# Antibody Fv design against a Myxococcota ribosome hibernation promoting factor

The starting design was an antibody Fv that sat mainly on the helices of its target, a ribosome hibernation promoting factor from Myxococcota. All structures and outcomes here were model predictions, untested by experiment.

Target sequence: MEVSFTFRQVEPSEGVKNYAREKIAKLQKYLRAPLTADVILSVERHLQTVEVMVHGDGHRFAGTHQSEDMYASIDLVIDKIDRQIRDDKDASADRRKHSGGISQMSGKTEK

Starting design: VH: EVTLKESGPALVKPTQTLTLTCTFSGFSLSEPGVGVGWIRQPPGKALEWLANISSDDQKSYNPSLKNRLTISKDTSKNQVVLTMTNMDPVDTATYYCARRGRLAFGVWGQGTMVTVSS VL: DIQMTQSPSSLSASVGDRVTITCLASEDIDDSLAWYQQKPGKAPKLLIYAADNLESGVPSRFSGSGSGTDYTLTISSLQPEDFATYYCQQTLRSPWTFGGGTKVEIK

Backbone model:
Amino acid sequence: MEVSFTFRQVEPSEGVKNYAREKIAKLQKYLRAPLTADVILSVERHLQTVEVMVHGDGHRFAGTHQSEDMYASIDLVIDKIDRQIRDDKDASADRRKHSGGISQMSGKTEK
Amino acid sequence: EVTLKESGPALVKPTQTLTLTCTFSGFSLSEPGVGVGWIRQPPGKALEWLANISSDDQKSYNPSLKNRLTISKDTSKNQVVLTMTNMDPVDTATYYCARRGRLAFGVWGQGTMVTVSS
Amino acid sequence: DIQMTQSPSSLSASVGDRVTITCLASEDIDDSLAWYQQKPGKAPKLLIYAADNLESGVPSRFSGSGSGTDYTLTISSLQPEDFATYYCQQTLRSPWTFGGGTKVEIK
Repeated sequence: MEVSFTFRQVEPSEGVKNYAREKIAKLQKYLRAPLTADVILSVERHLQTVEVMVHGDGHRFAGTHQSEDMYASIDLVIDKIDRQIRDDKDASADRRKHSGGISQMSGKTEK
Repeated sequence: EVTLKESGPALVKPTQTLTLTCTFSGFSLSEPGVGVGWIRQPPGKALEWLANISSDDQKSYNPSLKNRLTISKDTSKNQVVLTMTNMDPVDTATYYCARRGRLAFGVWGQGTMVTVSS
Repeated sequence: DIQMTQSPSSLSASVGDRVTITCLASEDIDDSLAWYQQKPGKAPKLLIYAADNLESGVPSRFSGSGSGTDYTLTISSLQPEDFATYYCQQTLRSPWTFGGGTKVEIK
């Protein structure tokens, strides 16, 4: 797992980096190969924005979230990406089922 | 497993100061991104947020209570304390403490009923 | 302060009905909205955070939607255990105000 960080107009924080790494690491359970992620953290006025792009298993997942709390913004963007990955897995499973069912029909010439 | 429990007096006389303690387990207020807040509910009425304290010791209070509230934490004891001065019968309510994360109160204590009466 | 107007204040519905509860914020709250369920004599239970994220362990018949100032909680097929009062809460800026509640009664 490889995570890069960009801090825009906000002081870099090892606490924030470690928090983001821990949350992103939990996404690895959905992916076969080691994931990579790019994290951009920024502040404008009182809003703290987190943007995350995750690459894994040939797919790209991305999200953004902002709030008055940087840790909450991290949590919520990772939740969005978690949902995207799970939805992608469900869609792939559905395609295999429909393809499998159609293929099985071709092998059933009864009568 | 995350749990919280409120403790304090069930009966308070008008003008007295209420002190409520929230004792919690399954998490620590030394963890980033968490807080503990207090919410009350008068009988048959809506929920009202009172105060919050975060792991970085940021405190926030409902301004409608005119600085009657003080919130503090003891991280080593896993406790948060709310003090509310000059109690009045209209403050009769169930008082809850709850863990805040992801911009919401995800786990609540069972609540403690506080009656303010002569 | 951000005001939350919740409607309806009460409703009656049959098991299996689709139920919709609306919460209006006095200003744009940028999806910073939570939904709670409270049964009589019990503490509230978080259902939805950040407008549309289902809390772990909450049945999938519950969903949240909306943006800006207008938010909705939907129960796709009402069950007997869904008899409760539901509250929204804006979580963007303190004071984190609650709506007035919606009491759901099963016919």

H: and L: mark the binder's heavy and light chains, each numbered sequentially; target residues have no prefix. H:Arg102 and H:Leu103 of CDR-H3 lay against the helix bearing Ala72, Asp75, Leu76 and Asp79. L:Tyr49 and L:Ala50 also covered Leu76, and L:Asp52 paired with Arg83. H:Pro32 rested on Tyr19 and Tyr71, while L:Asp30 reached Gln66 on a strand. Each trial was compared with its parent, the best design up to that point.

Trial 1. H:Arg102Ala + L:Asn53Tyr replaced an arginine that salt-bridged Asp79 and lay along Asp75 and Leu76, and an asparagine that grazed Asp79 and Arg83. Predicted binding went down sharply, and the parent stayed. The variant could not be placed confidently on the target. Losing the arginine's charge and packing was a plausible cause, though neither substitution was tested alone.

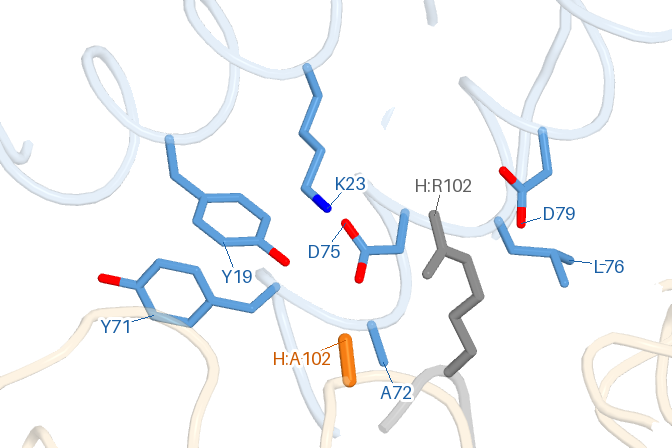
H:Arg102Ala, with the old side chain gray, the new one orange, and target residues including Asp75, Leu76 and Asp79 blue. Here and below, any dashes link polar atoms that lie close in one sampled model; the text goes by what most predictions agree on, which may be fewer bonds.

Trial 2. L:Asp52Glu lengthened the CDR-L2 acid paired with Arg83. For this variant, modelled binding persisted about unchanged, and the parent was retained. Glutamate kept the salt bridge, suggesting that either length could reach, while H:Arg102 lost its packing against Asp79.

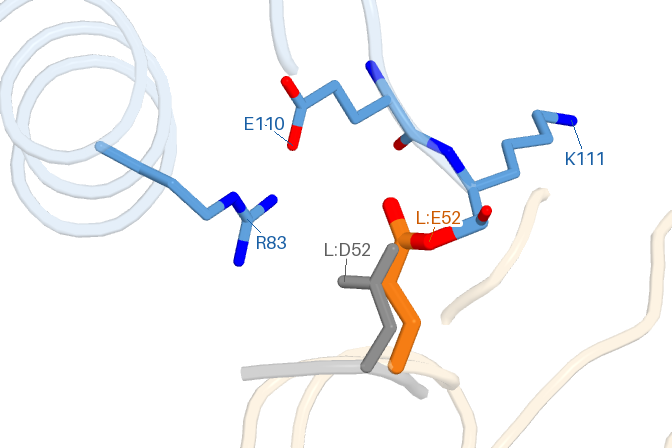
L:Asp52Glu with target Arg83, Glu110 and Lys111.

Trial 3. L:Asp52Gln made the same partner of Arg83 neutral. With glutamine swapped in, the Fv was expected to bind much like the parent, which stayed. Glutamine only brushed Arg83, so the salt bridge apparently contributed little, as is common when water competes for an ion pair.

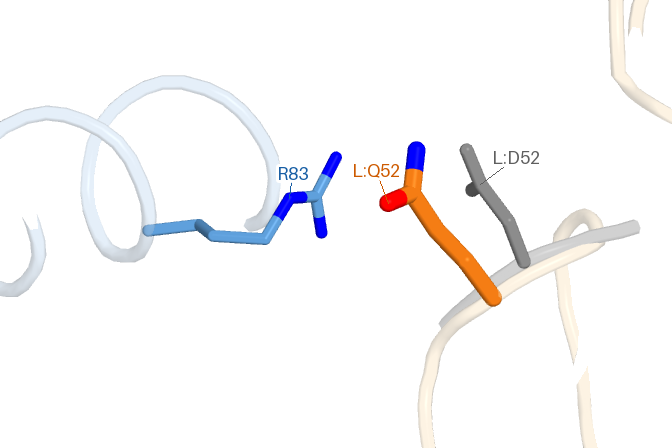
L:Asp52Gln with target Arg83.

Trial 4. H:Pro32Met + H:Arg102Tyr changed the CDR-H1 proline resting on Tyr19 and Tyr71, and the arginine paired with Asp79. Our model suggested that the pair greatly hindered recognition, and it was dropped. No reliable pose emerged. Loss of the positive charge, of proline's restraint on its loop, or of both could have been responsible.

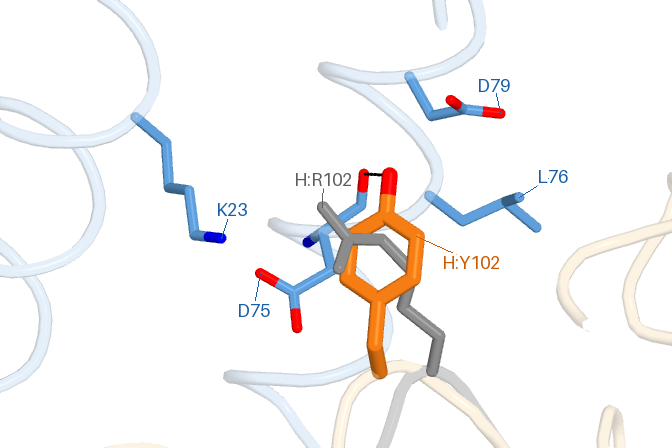
H:Arg102Tyr with target Lys23, Asp75, Leu76 and Asp79.

Trial 5. L:Arg93Ser shortened a CDR-L3 residue that scarcely reached Glu68, in a target loop. Predicted binding stayed put, and arginine was retained. Serine formed a hydrogen bond to Glu68, perhaps trading a loose charge attraction for a contact of similar worth.

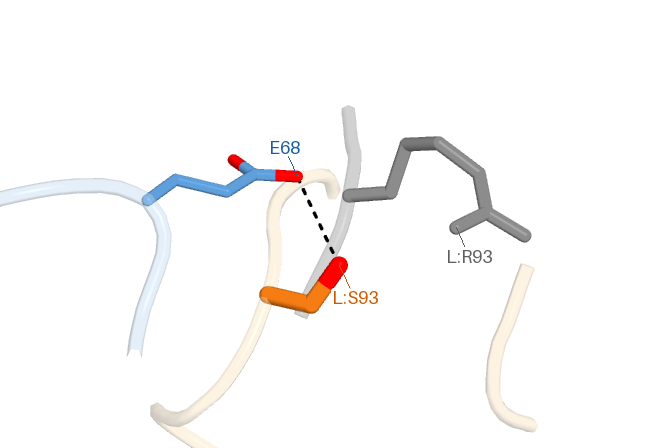
L:Arg93Ser with target Glu68.

Trial 6. L:Asp52Tyr put an aromatic ring in place of the acid bridging to Arg83. For this variant, computed binding was essentially unchanged, and aspartate stayed. Tyrosine found no lasting contact, another sign that the interface depended little on this position.

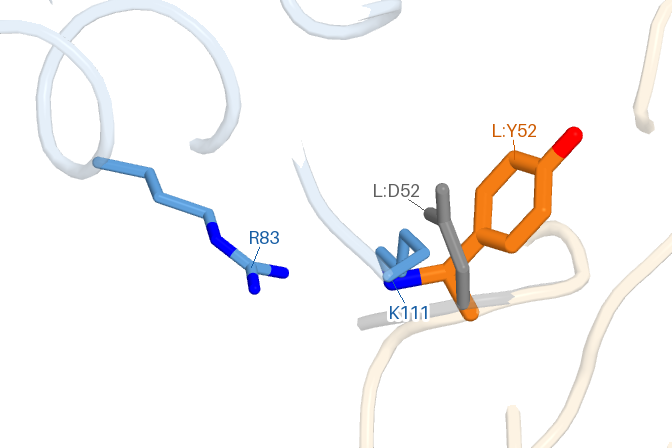
L:Asp52Tyr with target Arg83 and Lys111.

Trial 7. L:Ser32Asn enlarged a CDR-L1 residue that had no stable contact with the target. The swap gave a stronger predicted binder, which became the parent. Asparagine hydrogen-bonded to His65 and the backbone of Gln66. Its amide probably bridged a gap to the strand that serine was too short to cross.

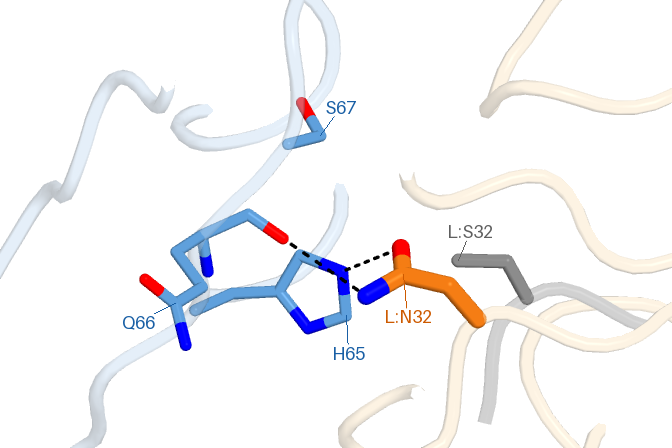
L:Ser32Asn with target His65, Gln66 and Ser67.

Trial 8. H:Arg102Lys + L:Asp30Tyr replaced the arginine, which paired with Asp79 but lay near positively charged Lys23, and an aspartate that touched and hydrogen-bonded to Gln66. Our model suggested that the pair enhanced recognition, and both were carried forward. Lysine kept the salt bridge and the packing against Asp75 and Leu76 without the close approach to Lys23. Tyrosine lay against Leu47 and Gln66. Reduced repulsion, added nonpolar contact or both may have helped; their shares could not be separated.

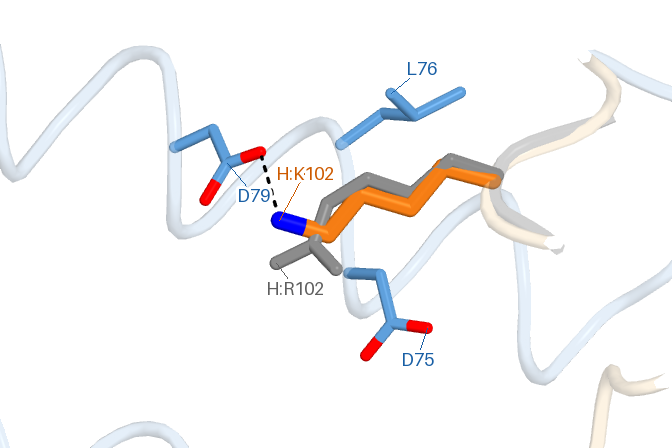
H:Arg102Lys with target Asp75, Leu76 and Asp79.

Trial 9. L:Asn32Gln added a methylene to the side chain bonded to His65 and the Gln66 backbone. Predicted binding fell steeply, so asparagine stayed. Glutamine kept both bonds, and both it and H:Leu103 gained packing against Ser67. These contacts did not explain the loss, although fitting the longer chain might have introduced strain.

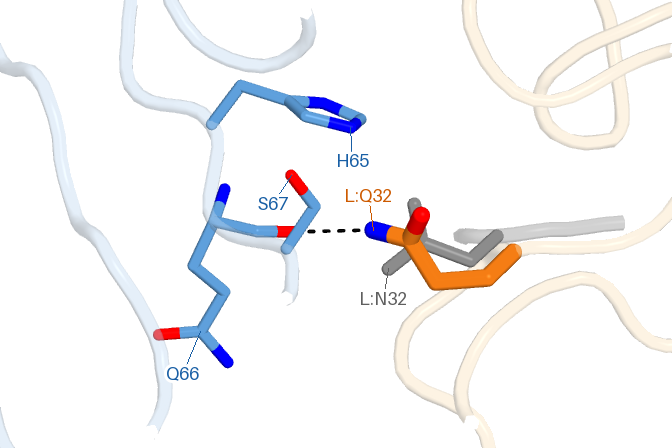
L:Asn32Gln with target His65, Gln66 and Ser67.

Trial 10. H:Lys102Asn + L:Tyr30Asn replaced the lysine bridging to Asp79 and the ring covering Leu47 and Gln66. For this variant, binding was predicted to deteriorate greatly, and neither substitution was kept. H:Asn102 still met Leu76 but offered Asp79 only a hydrogen bond, while L:Asn30 merely skimmed Leu47, His65 and Gln66. The missing charge and the missing ring could each have contributed.

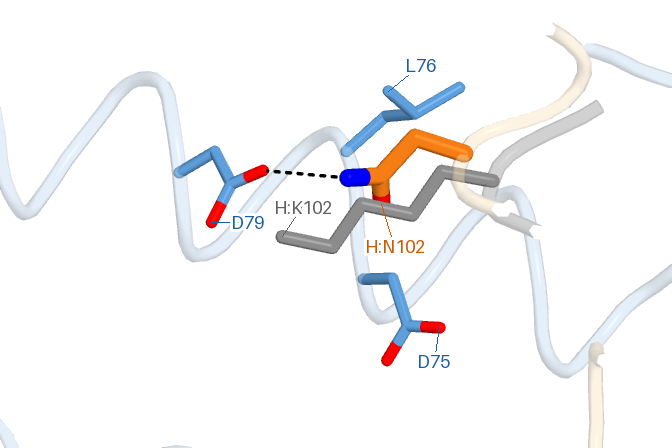
H:Lys102Asn with target Asp75, Leu76 and Asp79.

Trial 11. L:Leu92Trp enlarged a CDR-L3 residue in faint contact with Leu47, Gln66, Ser67 and Glu68. With tryptophan swapped in, the Fv ended up a weaker predicted binder, and the parent stayed. The ring settled against Leu47 and Ser67, but accommodating its bulk may have cost more than those contacts returned.

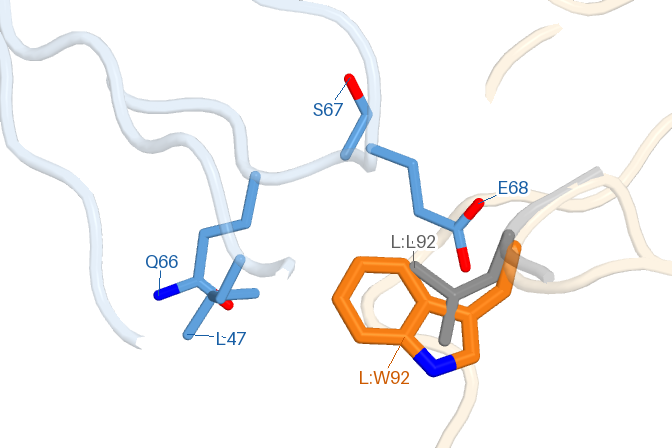
L:Leu92Trp with target Leu47, Gln66, Ser67 and Glu68.

Trial 12. L:Asn32Val exchanged the amide bonded to His65 and Gln66 for a branched, nonpolar side chain. Our model suggested that this severely hindered recognition, and it was discarded. Valine, whose side chain cannot hydrogen-bond, only grazed Gln66. New packing of H:Leu103 against Ser67 and L:Leu92 against Leu47 apparently could not compensate.

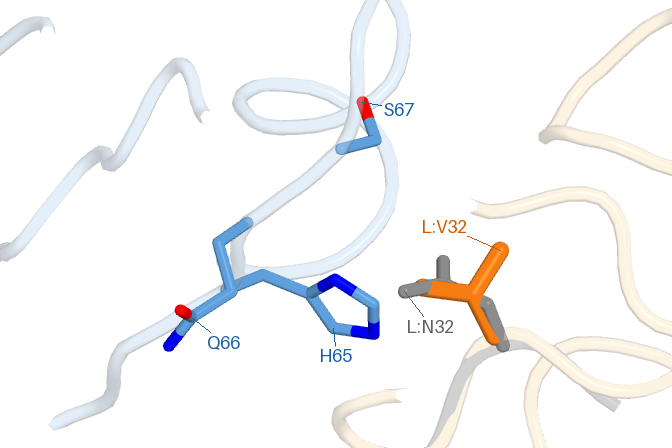
L:Asn32Val with target His65, Gln66 and Ser67.

Trial 13. L:Leu92Gly removed the side chain that brushed Leu47 and Gln66 through Glu68. Predicted binding went up, and this variant became the parent. Glycine itself hardly met Glu68, and H:Leu103 lost its packing against Leu76. However, H:Arg100 gained a salt bridge to Asp69, L:Arg93 lay against His46, and L:Ser94 made a backbone hydrogen bond with Glu68. Less bulk or a freer backbone probably let these residues approach the target's loops, consistent with the tryptophan result.

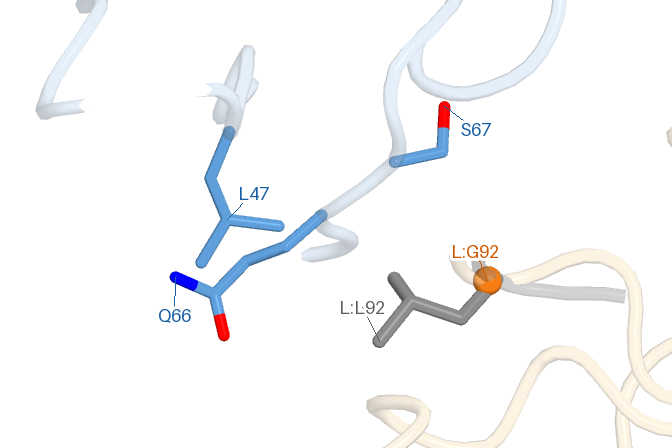
L:Leu92Gly with target Leu47, Gln66 and Ser67.

Trial 14. L:Asn32Thr put a short, branched alcohol in place of the amide bonded to His65 and Gln66. For this variant, modelled binding deteriorated sharply, and asparagine remained. Threonine made only glancing contact with His65, Gln66 and Ser67, although H:Leu103 regained Leu76. Polarity seemed insufficient without asparagine's reach and shape.

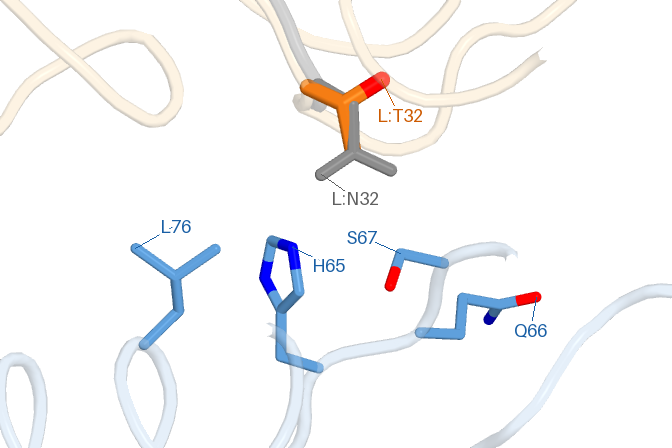
L:Asn32Thr with target His65, Gln66, Ser67 and Leu76.

Trial 15. H:Asp56Glu extended a CDR-H2 acid with no persistent target contact. After the swap, the Fv was expected to bind about like the parent, which was kept. Glutamate reached Tyr71, but that contact apparently brought little net benefit.

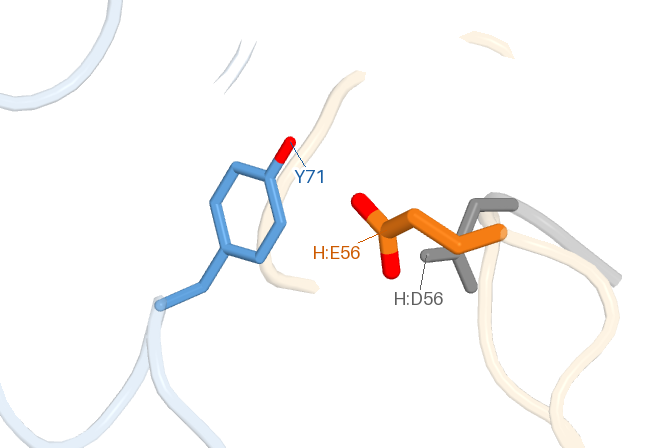
H:Asp56Glu with target Tyr71.

The best design came from trial 13 and carried H:Arg102Lys + L:Asp30Tyr + L:Ser32Asn + L:Leu92Gly. It was predicted to bind far better than the starting design, with a confidently modelled interface.

Final design: VH: EVTLKESGPALVKPTQTLTLTCTFSGFSLSEPGVGVGWIRQPPGKALEWLANISSDDQKSYNPSLKNRLTISKDTSKNQVVLTMTNMDPVDTATYYCARRGKLAFGVWGQGTMVTVSS VL: DIQMTQSPSSLSASVGDRVTITCLASEDIYDNLAWYQQKPGKAPKLLIYAADNLESGVPSRFSGSGSGTDYTLTISSLQPEDFATYYCQQTGRSPWTFGGGTKVEIK

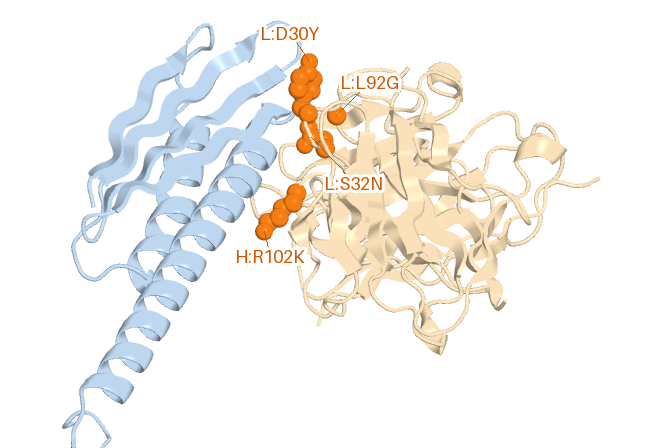
The whole final complex, with the target pale blue, the binder pale orange, and side chains that differ from the start as orange spheres.

Overall, the predictions favored a binder spanning the target's helix, strands and loops. At the helix, they favored a positive residue at H:102 opposite Asp79, with L:Tyr49 and L:Ala50 remaining over Leu76. Every variant neutral at H:102 fared far worse, although each carried a second substitution. At the strands, they favored asparagine at L:32 for His65 and the Gln66 backbone; glutamine, valine and threonine were substitutions to avoid. Tyrosine at L:30, over Leu47, was favored jointly with lysine at H:102. At the loops, the predictions favored glycine over bulk at L:92, apparently allowing other residues to reach His46, Glu68 and Asp69. The substitutions tried at L:52, L:93 and H:56 made little predicted difference.